# Substitutions in a minibinder against a TetR family regulator

The binder covers a surface of a TetR family transcriptional regulator where a loop rich in glycine and proline lies beside helices bearing both nonpolar and charged side chains.

Target: MADSDRAAGTSVSLTLQDRPRPERADAARNRRILLDAAARILRDDGVAALSMETVAAAAGVGIGTVYRRFGDRSGLAYALLDQHERTFQAGFMFGAPPLGPGAPAADRLHAFLHRCVDLLSEQAEILAMAESSSQHYQTGAYGVRRRHISMLLDEINPELDATYLADALLATLSGRLFLHQNTDDGMSADRIKSGLDQLLRGITG

Starting binder: EGNYEKLSKKQLKNKRDSLEKMIKKYEEMGDDMDDIDRKLYETYKRNRKIVLELIEKKDLSGDDDDDD

In silico complex, binder last:
Amino acid sequence: MADSDRAAGTSVSLTLQDRPRPERADAARNRRILLDAAARILRDDGVAALSMETVAAAAGVGIGTVYRRFGDRSGLAYALLDQHERTFQAGFMFGAPPLGPGAPAADRLHAFLHRCVDLLSEQAEILAMAESSSQHYQTGAYGVRRRHISMLLDEINPELDATYLADALLATLSGRLFLHQNTDDGMSADRIKSGLDQLLRGITG
Amino acid sequence: EGNYEKLSKKQLKNKRDSLEKMIKKYEEMGDDMDDIDRKLYETYKRNRKIVLELIEKKDLSGDDDDDD
């Protein structure tokens, strides 16, 4: 596993698939160059323009290098999301309450779901691209979010089917659904949060 | 970073208690933990250690959150 988690100290370094080996400094620099190129394409030309080919061309490398680094388009999406996911994980595992420890579980779950909507508002297209992977539900990011929600639900009410309800809540937070709700239907992020508040009240009483 | 060094002793104790609840849930899972669970468990234990050390620093310096 890469040694990049020393700076956080408070986050879990969970990335897509096992990548156990330490990165050499030149490999880390090359990864950053590729991700910077990908981020620029995404910002300037949109997610439809983002491909292994366009990243290779923008970074001035062979396409094989990009495939070796990211695997496929979904892997590229997860790599673009990684820093935001690390920041989010640090927040709910160690940060200030109510998102982090030091508040009742219901308040923590509420804050968690609202922050997911905030992240969707920023990143829905990339999340939708990442979700297209056949291995989406096996990713470390999905697993960590699922476990966090289920642990909070279990603390709130041990009678709940916490694992099913964690999956159900995460299904309402997909990038693809957000794009439909927000972009196509004009449903604001605040309205989506209010809907989640209604669901949460129904689940936790 | 130094953000957590500015928390009051009461805020740190609230964090400790919240972290202890999570750690206990993982310990009750025991061998049922998968790889993700084990990483989360280790992260929570590291965070508890940090919080306990900060509480100890407040005790040694005489800082006290008088509001219980």
């Amino acid at each position: 596993m890469a040694d990049s988690d020393r700076a956080a100290g408070t986050s879990v370094s969970l990335t897509l698939q096992d990548r156990p080996r330490p990165e050499r400094a030149d490999a880390a620099r090359n990864r950053r160059i590729l991700l910077d190129a990908a981020a620029r394409i995404l910002r300037d030309d949109g997610v439809a323009a983002l491909s292994m080919e366009t990243v290779a061309a923008a970074a001035g490398v062979g396409i094989g290098t990009v495939y070796r680094r990211f695997g496929d388009r979904s892997g590229l999406a997860y790599a673009l999301l990684d820093q935001h996911e690390r920041t989010f994980q640090a927040g709910f595992m160690f940060g200030a309450p109510p998102l982090g420890p030091g508040a009742p579980a219901a308040d923590r779950l509420h804050a968690f779901l609202h922050r997911c909507v905030d992240l969707l508002s920023e990143q829905a297209e990339i999340l939708a691209m990442a979700e297209s992977s056949s291995q989406h539900y096996q990713t470390g990011a999905y697993g960590v979010r699922r476990r966090h929600i289920s642990m909070l639900l279990d603390e709130i009410n041990p009678e709940l089917d916490a694992t099913y309800l964690a999956d159900a809540l995460l299904a309402t937070l997909s990038g693809r659904l957000f794009l439909h709700q927000n972009t196509d239907d004009g449903m604001s992020a605040d309205r989506i949060k209010s809907g989640l508040d209604q669901l949460l009240r129904g689940i936790t009483g | 970073e130094g953000n957590y060094e500015k928390l009051s002793k009461k805020q740190l104790k609230n964090k400790r208690d919240s972290l202890e609840k999570m750690i206990k849930k993982y310990e009750e899972m025991g061998d049922d933990m998968d790889d993700i669970d084990r990483k989360l468990y280790e992260t929570y234990k590291r965070n508890r250690k940090i919080v306990l050390e900060l509480i100890e620093k407040k005790d040694l310096s005489g800082d006290d959150d008088d509001d219980d």

Nothing here is measured in a laboratory: every structure and every effect is a computer prediction.

Initially, the binder's first helix runs past target P101, M151 and E155, while its second meets target M93, F94, V144 and R147. Each mutant is made from, and compared with, the best design so far, called the template. Substituted positions always belong to the binder.

## M to N at position 22

Is this mutant predicted to lose affinity for the target? Yes, a great deal. Binder M22 rests against target M151, and with asparagine the complex cannot be modelled reliably. A short, polar amide is probably a poor partner for methionine.

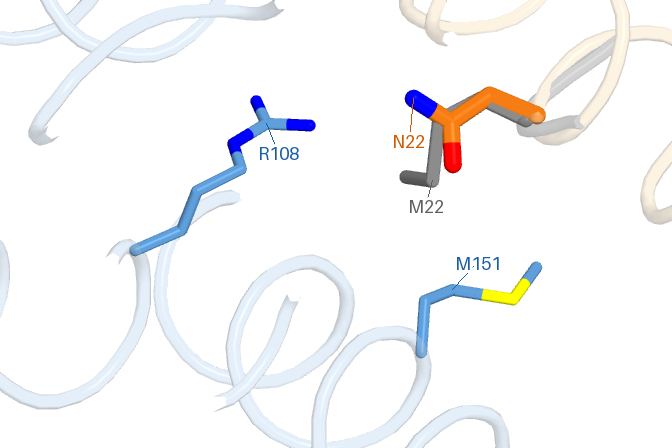
M to N at position 22, overlaid on the template's pose near target R108 and M151, with the old side chain gray, the new one orange and target residues blue. Only one of the repeated predictions is pictured each time, with dashes for its possible hydrogen bonds; some don't hold up in repeat predictions, and the text doesn't count them.

## L to E at position 19

Is this mutant a stronger predicted binder than the template? No, far weaker. Binder L19 lies against target P101, whereas the glutamate mutant has no dependable placement. Proline's nonpolar ring likely offers nothing to compensate a charge.

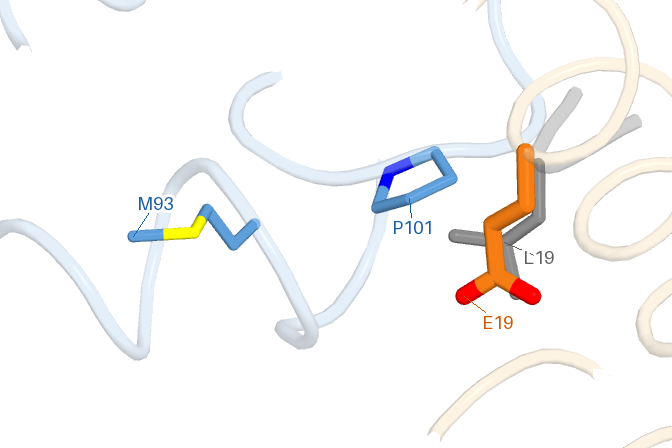
L to E at position 19, with target M93 and P101.

## L to S at position 19, K to R at 21, L to N at 40, Y to W at 44

Do these substitutions favor or disfavor the modelled complex? They strongly disfavor it, leaving its geometry uncertain. In the template, L19 meets target P101, K21 pairs with target E155, L40 contacts target M93, V144 and R147, and Y44 also meets target M93. Making both leucines polar is a plausible cause, but the effects cannot be separated.

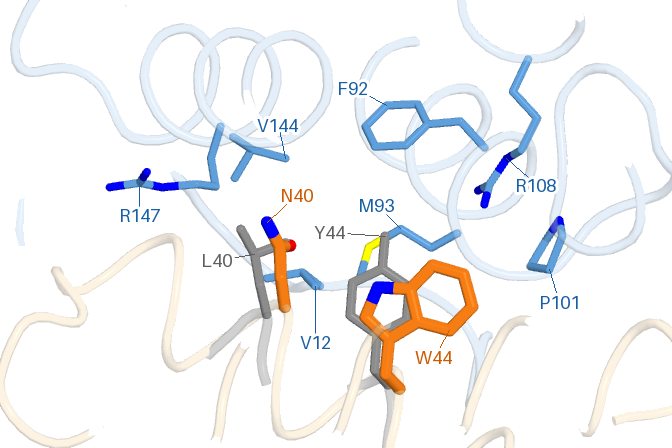
L to N at position 40 and Y to W at 44, overlaid on the template's pose near target M93, V144 and R147.

## L to V at position 19

Does this substitution sacrifice predicted binding strength? Yes. Valine retains leucine's contact with target P101, but the binder shifts. Nonpolar character alone seems insufficient here, and reach may matter too.

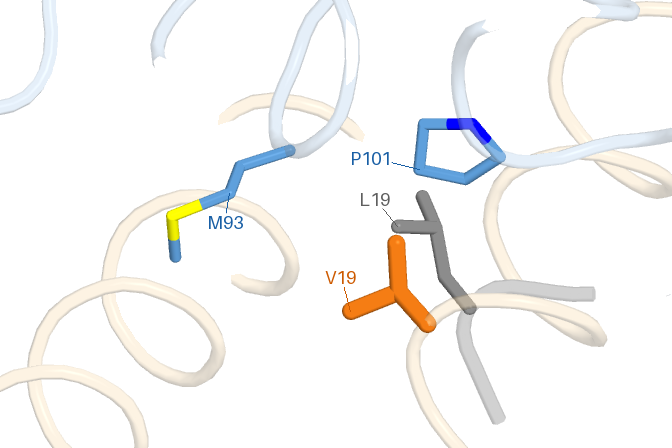
L to V at position 19, with target M93 and P101.

## K to M at position 15, K to I at 25

True or false: this pair boosts predicted affinity. False; affinity goes down. Binder K15 hydrogen-bonds to the backbone of target F94 and G95 and touches P101, while binder K25 forms a salt bridge with target D154 and lies along M151 and E155. Neither replacement can make those polar bonds. The binder docks differently, with M15 against target R147 and I25 grazing target D82.

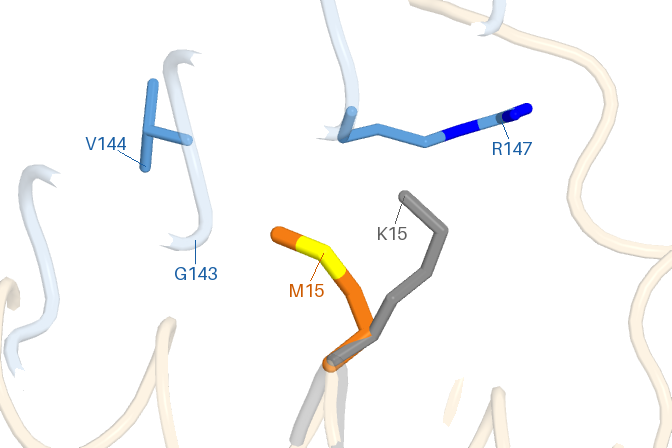
K to M at position 15, with the old binder overlaid on the new pose near target G143, V144 and R147.

## Y to W at position 4, N to Q at 47

Is this mutant expected to lose affinity? Yes, sharply, and no convincing arrangement emerges. Binder Y4 and N47 both lean on target F94, and Y4 also hydrogen-bonds to its backbone. Either larger side chain might crowd that spot.

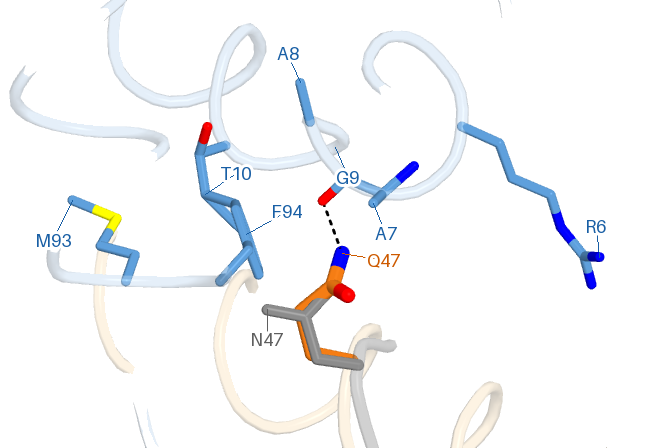
N to Q at position 47, with target A8, M93 and F94 among its neighbors.

## K to H at position 15, K to L at 25

Is this mutant predicted to bind more strongly than the template? No, much more weakly, with no trustworthy placement. Histidine may be too short to reach the target backbone as K15 does, and leucine cannot replace K25's salt bridge to target D154.

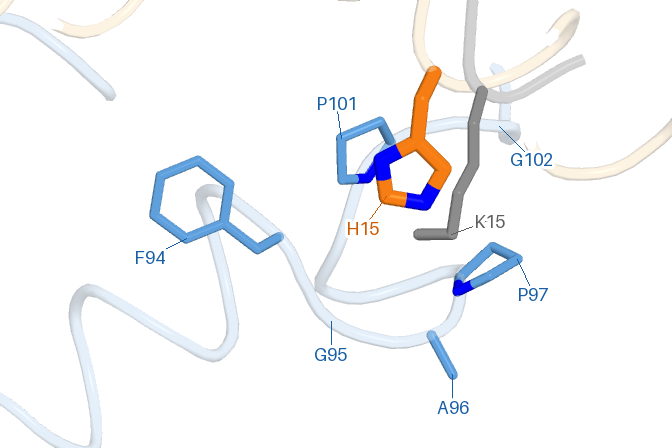
K to H at position 15, with target F94, G95 and P101.

## Y to F at position 26

Is the predicted complex favored or disfavored by this substitution? Favored, and the mutant becomes the template. Either ring lies against target R147 and M151, while binder T43 loses touch with target M93. The contacts do not explain the gain, though removing the hydroxyl may suit these largely nonpolar surroundings.

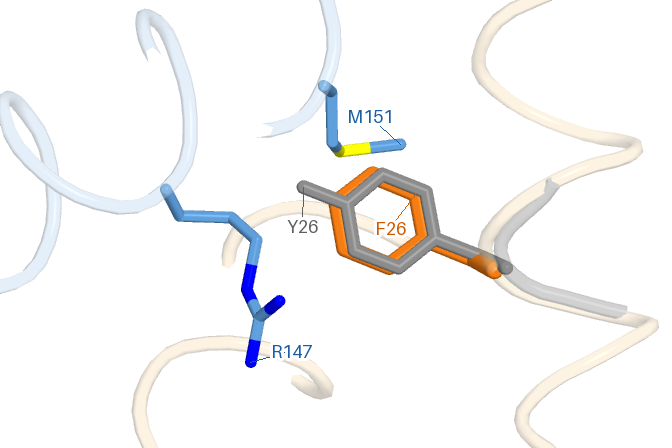
Y to F at position 26, with target R147 and M151.

## K to D at position 25, L to K at 40

Does this pair sacrifice computed binding strength? Yes, severely, and the binder's position becomes unclear. Aspartate replaces the salt-bridge partner of target D154 with a like charge. Lysine puts a positive charge where leucine meets target M93, V144 and the positive R147. Either repulsion could be responsible.

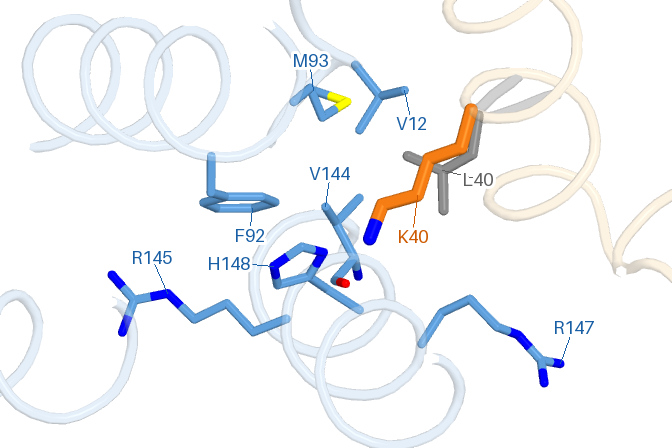
L to K at position 40, overlaid on the template's pose near target M93, V144 and R147.

## E to A at position 56

True or false: this substitution raises predicted affinity. False; affinity stays about level. Neither side chain makes lasting contact with the target from this spot on the second helix. The template keeps E56.

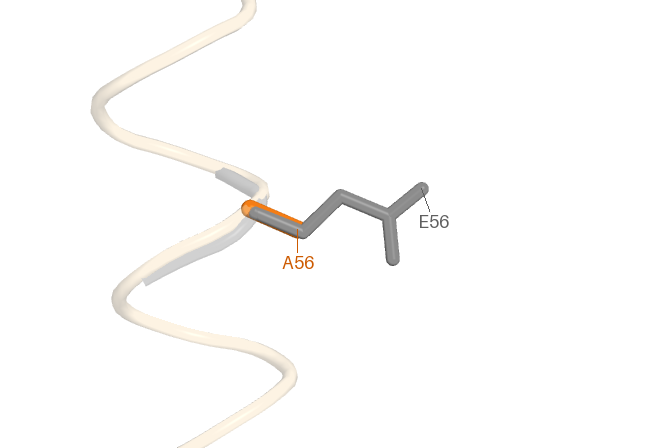
E to A at position 56, with no target residue close enough to draw.

## Y to W at position 4

Does this mutant lose modelled affinity? No, affinity is preserved, and the template stands. Tryptophan reproduces tyrosine's packing and backbone hydrogen bond with target F94, and binder T43 regains target M93. This tolerance suggests that N to Q at position 47 drove the earlier pair's loss, although the template has since changed.

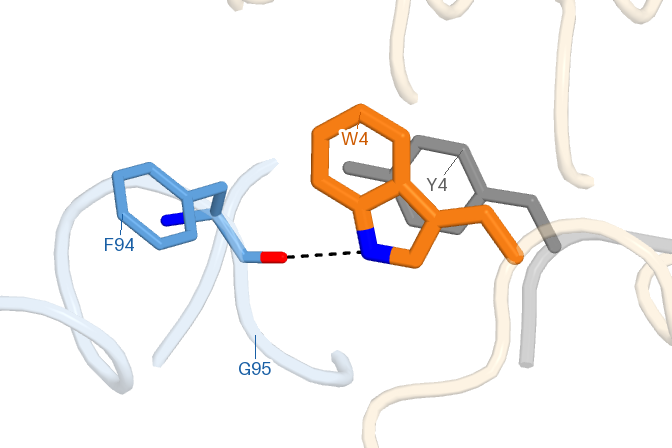
Y to W at position 4, with target F94 and G95.

## M to L at position 22, L to F at 40

Is this mutant a stronger predicted binder than the template? No, far weaker. L22 gives up methionine's contact with target M151 and only brushes R108 and E155. F40 keeps leucine's partners and adds target F92 and H148. The binder shifts, and target R147 exchanges binder F26 and M29 for D34 and I36. Broader contact at position 40 does not guarantee a better fit overall.

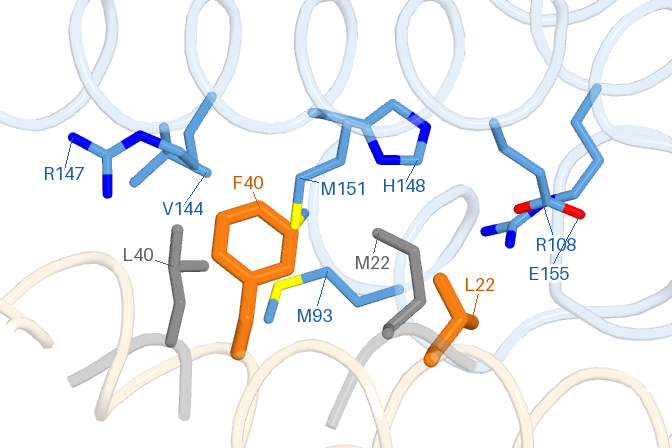
M to L at position 22 and L to F at 40, with target M93, R108, R147, H148 and M151.

## G to A at position 2

Does this substitution favor or disfavor the computed complex? Neither, so the template stands. Glycine has no persistent target contact, and alanine's methyl merely skims target F94.

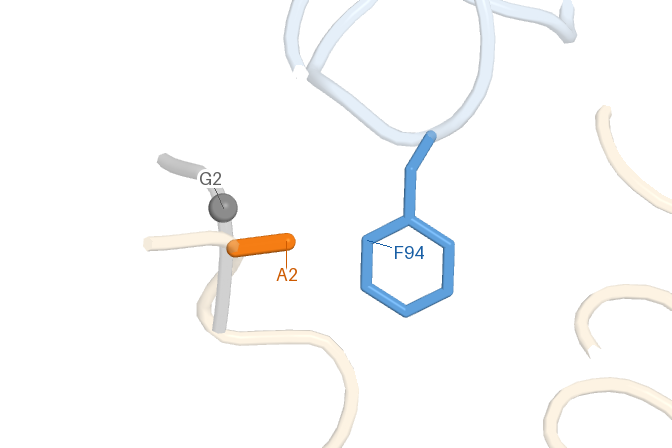
G to A at position 2, with target F94.

## G to A at position 2, L to Y at 19

Does this pair sacrifice predicted strength? No, strength improves, and both substitutions enter the template. Y19 keeps leucine's contact with target P101 and adds a hydrogen bond to the backbone of target M93. Binder M22 gains target L152, while binder Y4 loses its packing against target F94.

A2 makes no lasting contact and is neutral alone, so tyrosine probably earns the credit. Its ring can cover the proline while its hydroxyl reaches a backbone partner, a combination that glutamate, serine and valine lack.

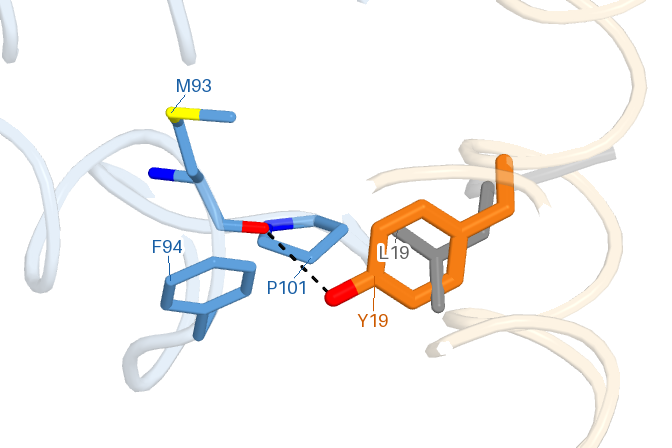
L to Y at position 19, with target M93, F94 and P101.

## E to M at position 1, K to D at 39

True or false: this pair boosts expected affinity. False; it is roughly unchanged, and neither substitution is kept. M1 reaches target A8, where glutamate has no steady partner. Position 39 trades a faint contact with target L14 for faint ones with V12 and L16. Binder L40 gains target V12, but binder K15 and M22 lose target P101 and L152, respectively, so the changes may cancel.

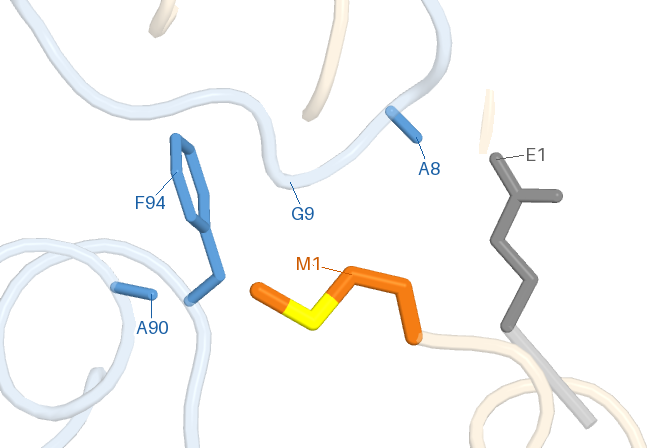
E to M at position 1, with target A8, G9, A90 and F94.

## K to A at position 25, F to L at 26, I to K at 36, N to F at 47

Is this mutant predicted to lose affinity? Yes, heavily, and no reliable complex results. Alanine removes the salt bridge to target D154, and leucine removes the ring against target R147 and M151. Lysine brings charge to isoleucine's site by target G143 and V144, and phenylalanine adds bulk beside target F94. Any of these could contribute.

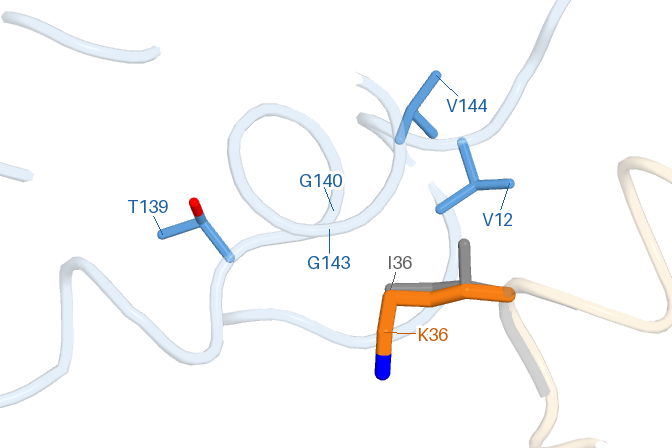
I to K at position 36, overlaid on the template's pose near target G143 and V144.

## E to M at position 1, N to D at 3, Y to W at 4, K to H at 25

Is this mutant a stronger predicted binder than the template? Yes, stronger, and all four substitutions are kept. Position 1 remains without a steady partner, while position 3 now grazes target A8. W4 retains the backbone hydrogen bond to target F94 and restores packing there. H25 stays against target M151 and replaces lysine's salt bridge to D154 with a hydrogen bond and close packing.

As the binder shifts, M22 exchanges target L152 for P101 and R108, F26 and M29 lose target R147, and E28 approaches the like-charged target D154. No single substitution can be credited.

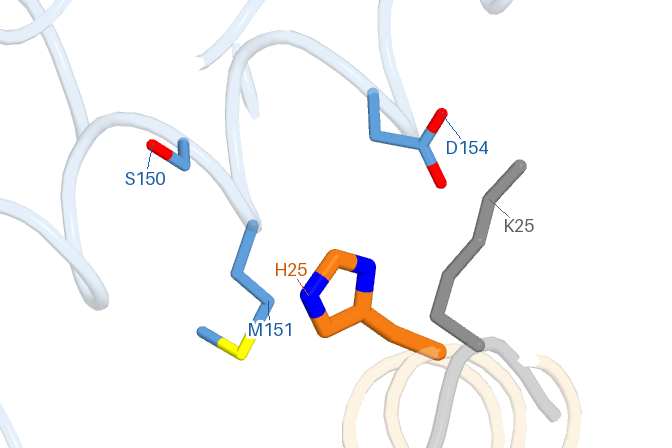
K to H at position 25, with target S150, M151 and D154.

## What this target wants from a binder

That last mutant is the best overall, with a confidently modelled interface and far better predicted binding than the starting design.

Final binder: MADWEKLSKKQLKNKRDSYEKMIKHFEEMGDDMDDIDRKLYETYKRNRKIVLELIEKKDLSGDDDDDD

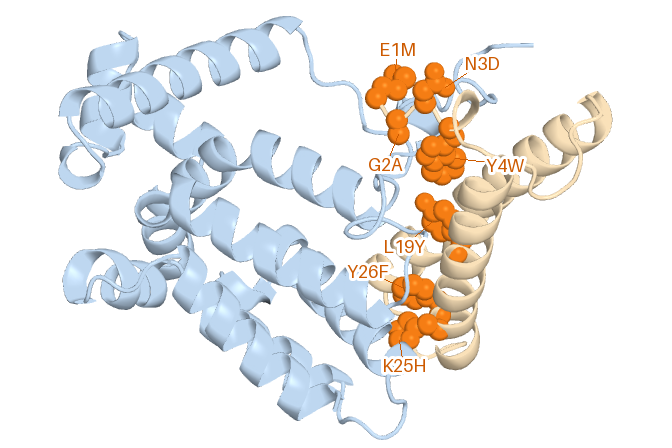
The final complex, with the target pale blue, the binder pale orange and side chains that differ from the start as orange spheres.

Around the target's loop, the predictions favor tyrosine at binder position 19, covering P101 and bonding to the M93 backbone. They also favor keeping lysine at 15 for backbone hydrogen bonds, and accept tyrosine or tryptophan at 4 beside target F94.

Against target M151, they favor methionine at 22 and phenylalanine at 26, with histidine or lysine at 25 to engage target D154. Leucine at 40 covers target M93 and R147, supported by binder I36, T43 and Y44. Binder K21 pairs with target E155, and binder D34 and D37 with target R147, though these salt bridges are not tested individually.

The predictions argue against a smaller or acidic residue at 19 and against asparagine at 22. Replacing K15, L40 or N47, or putting an acidic or aliphatic residue at 25, also accompanies predicted losses, but only in combined mutants. Positions 1, 2, 39 and 56 appear tolerant of the substitutions tried.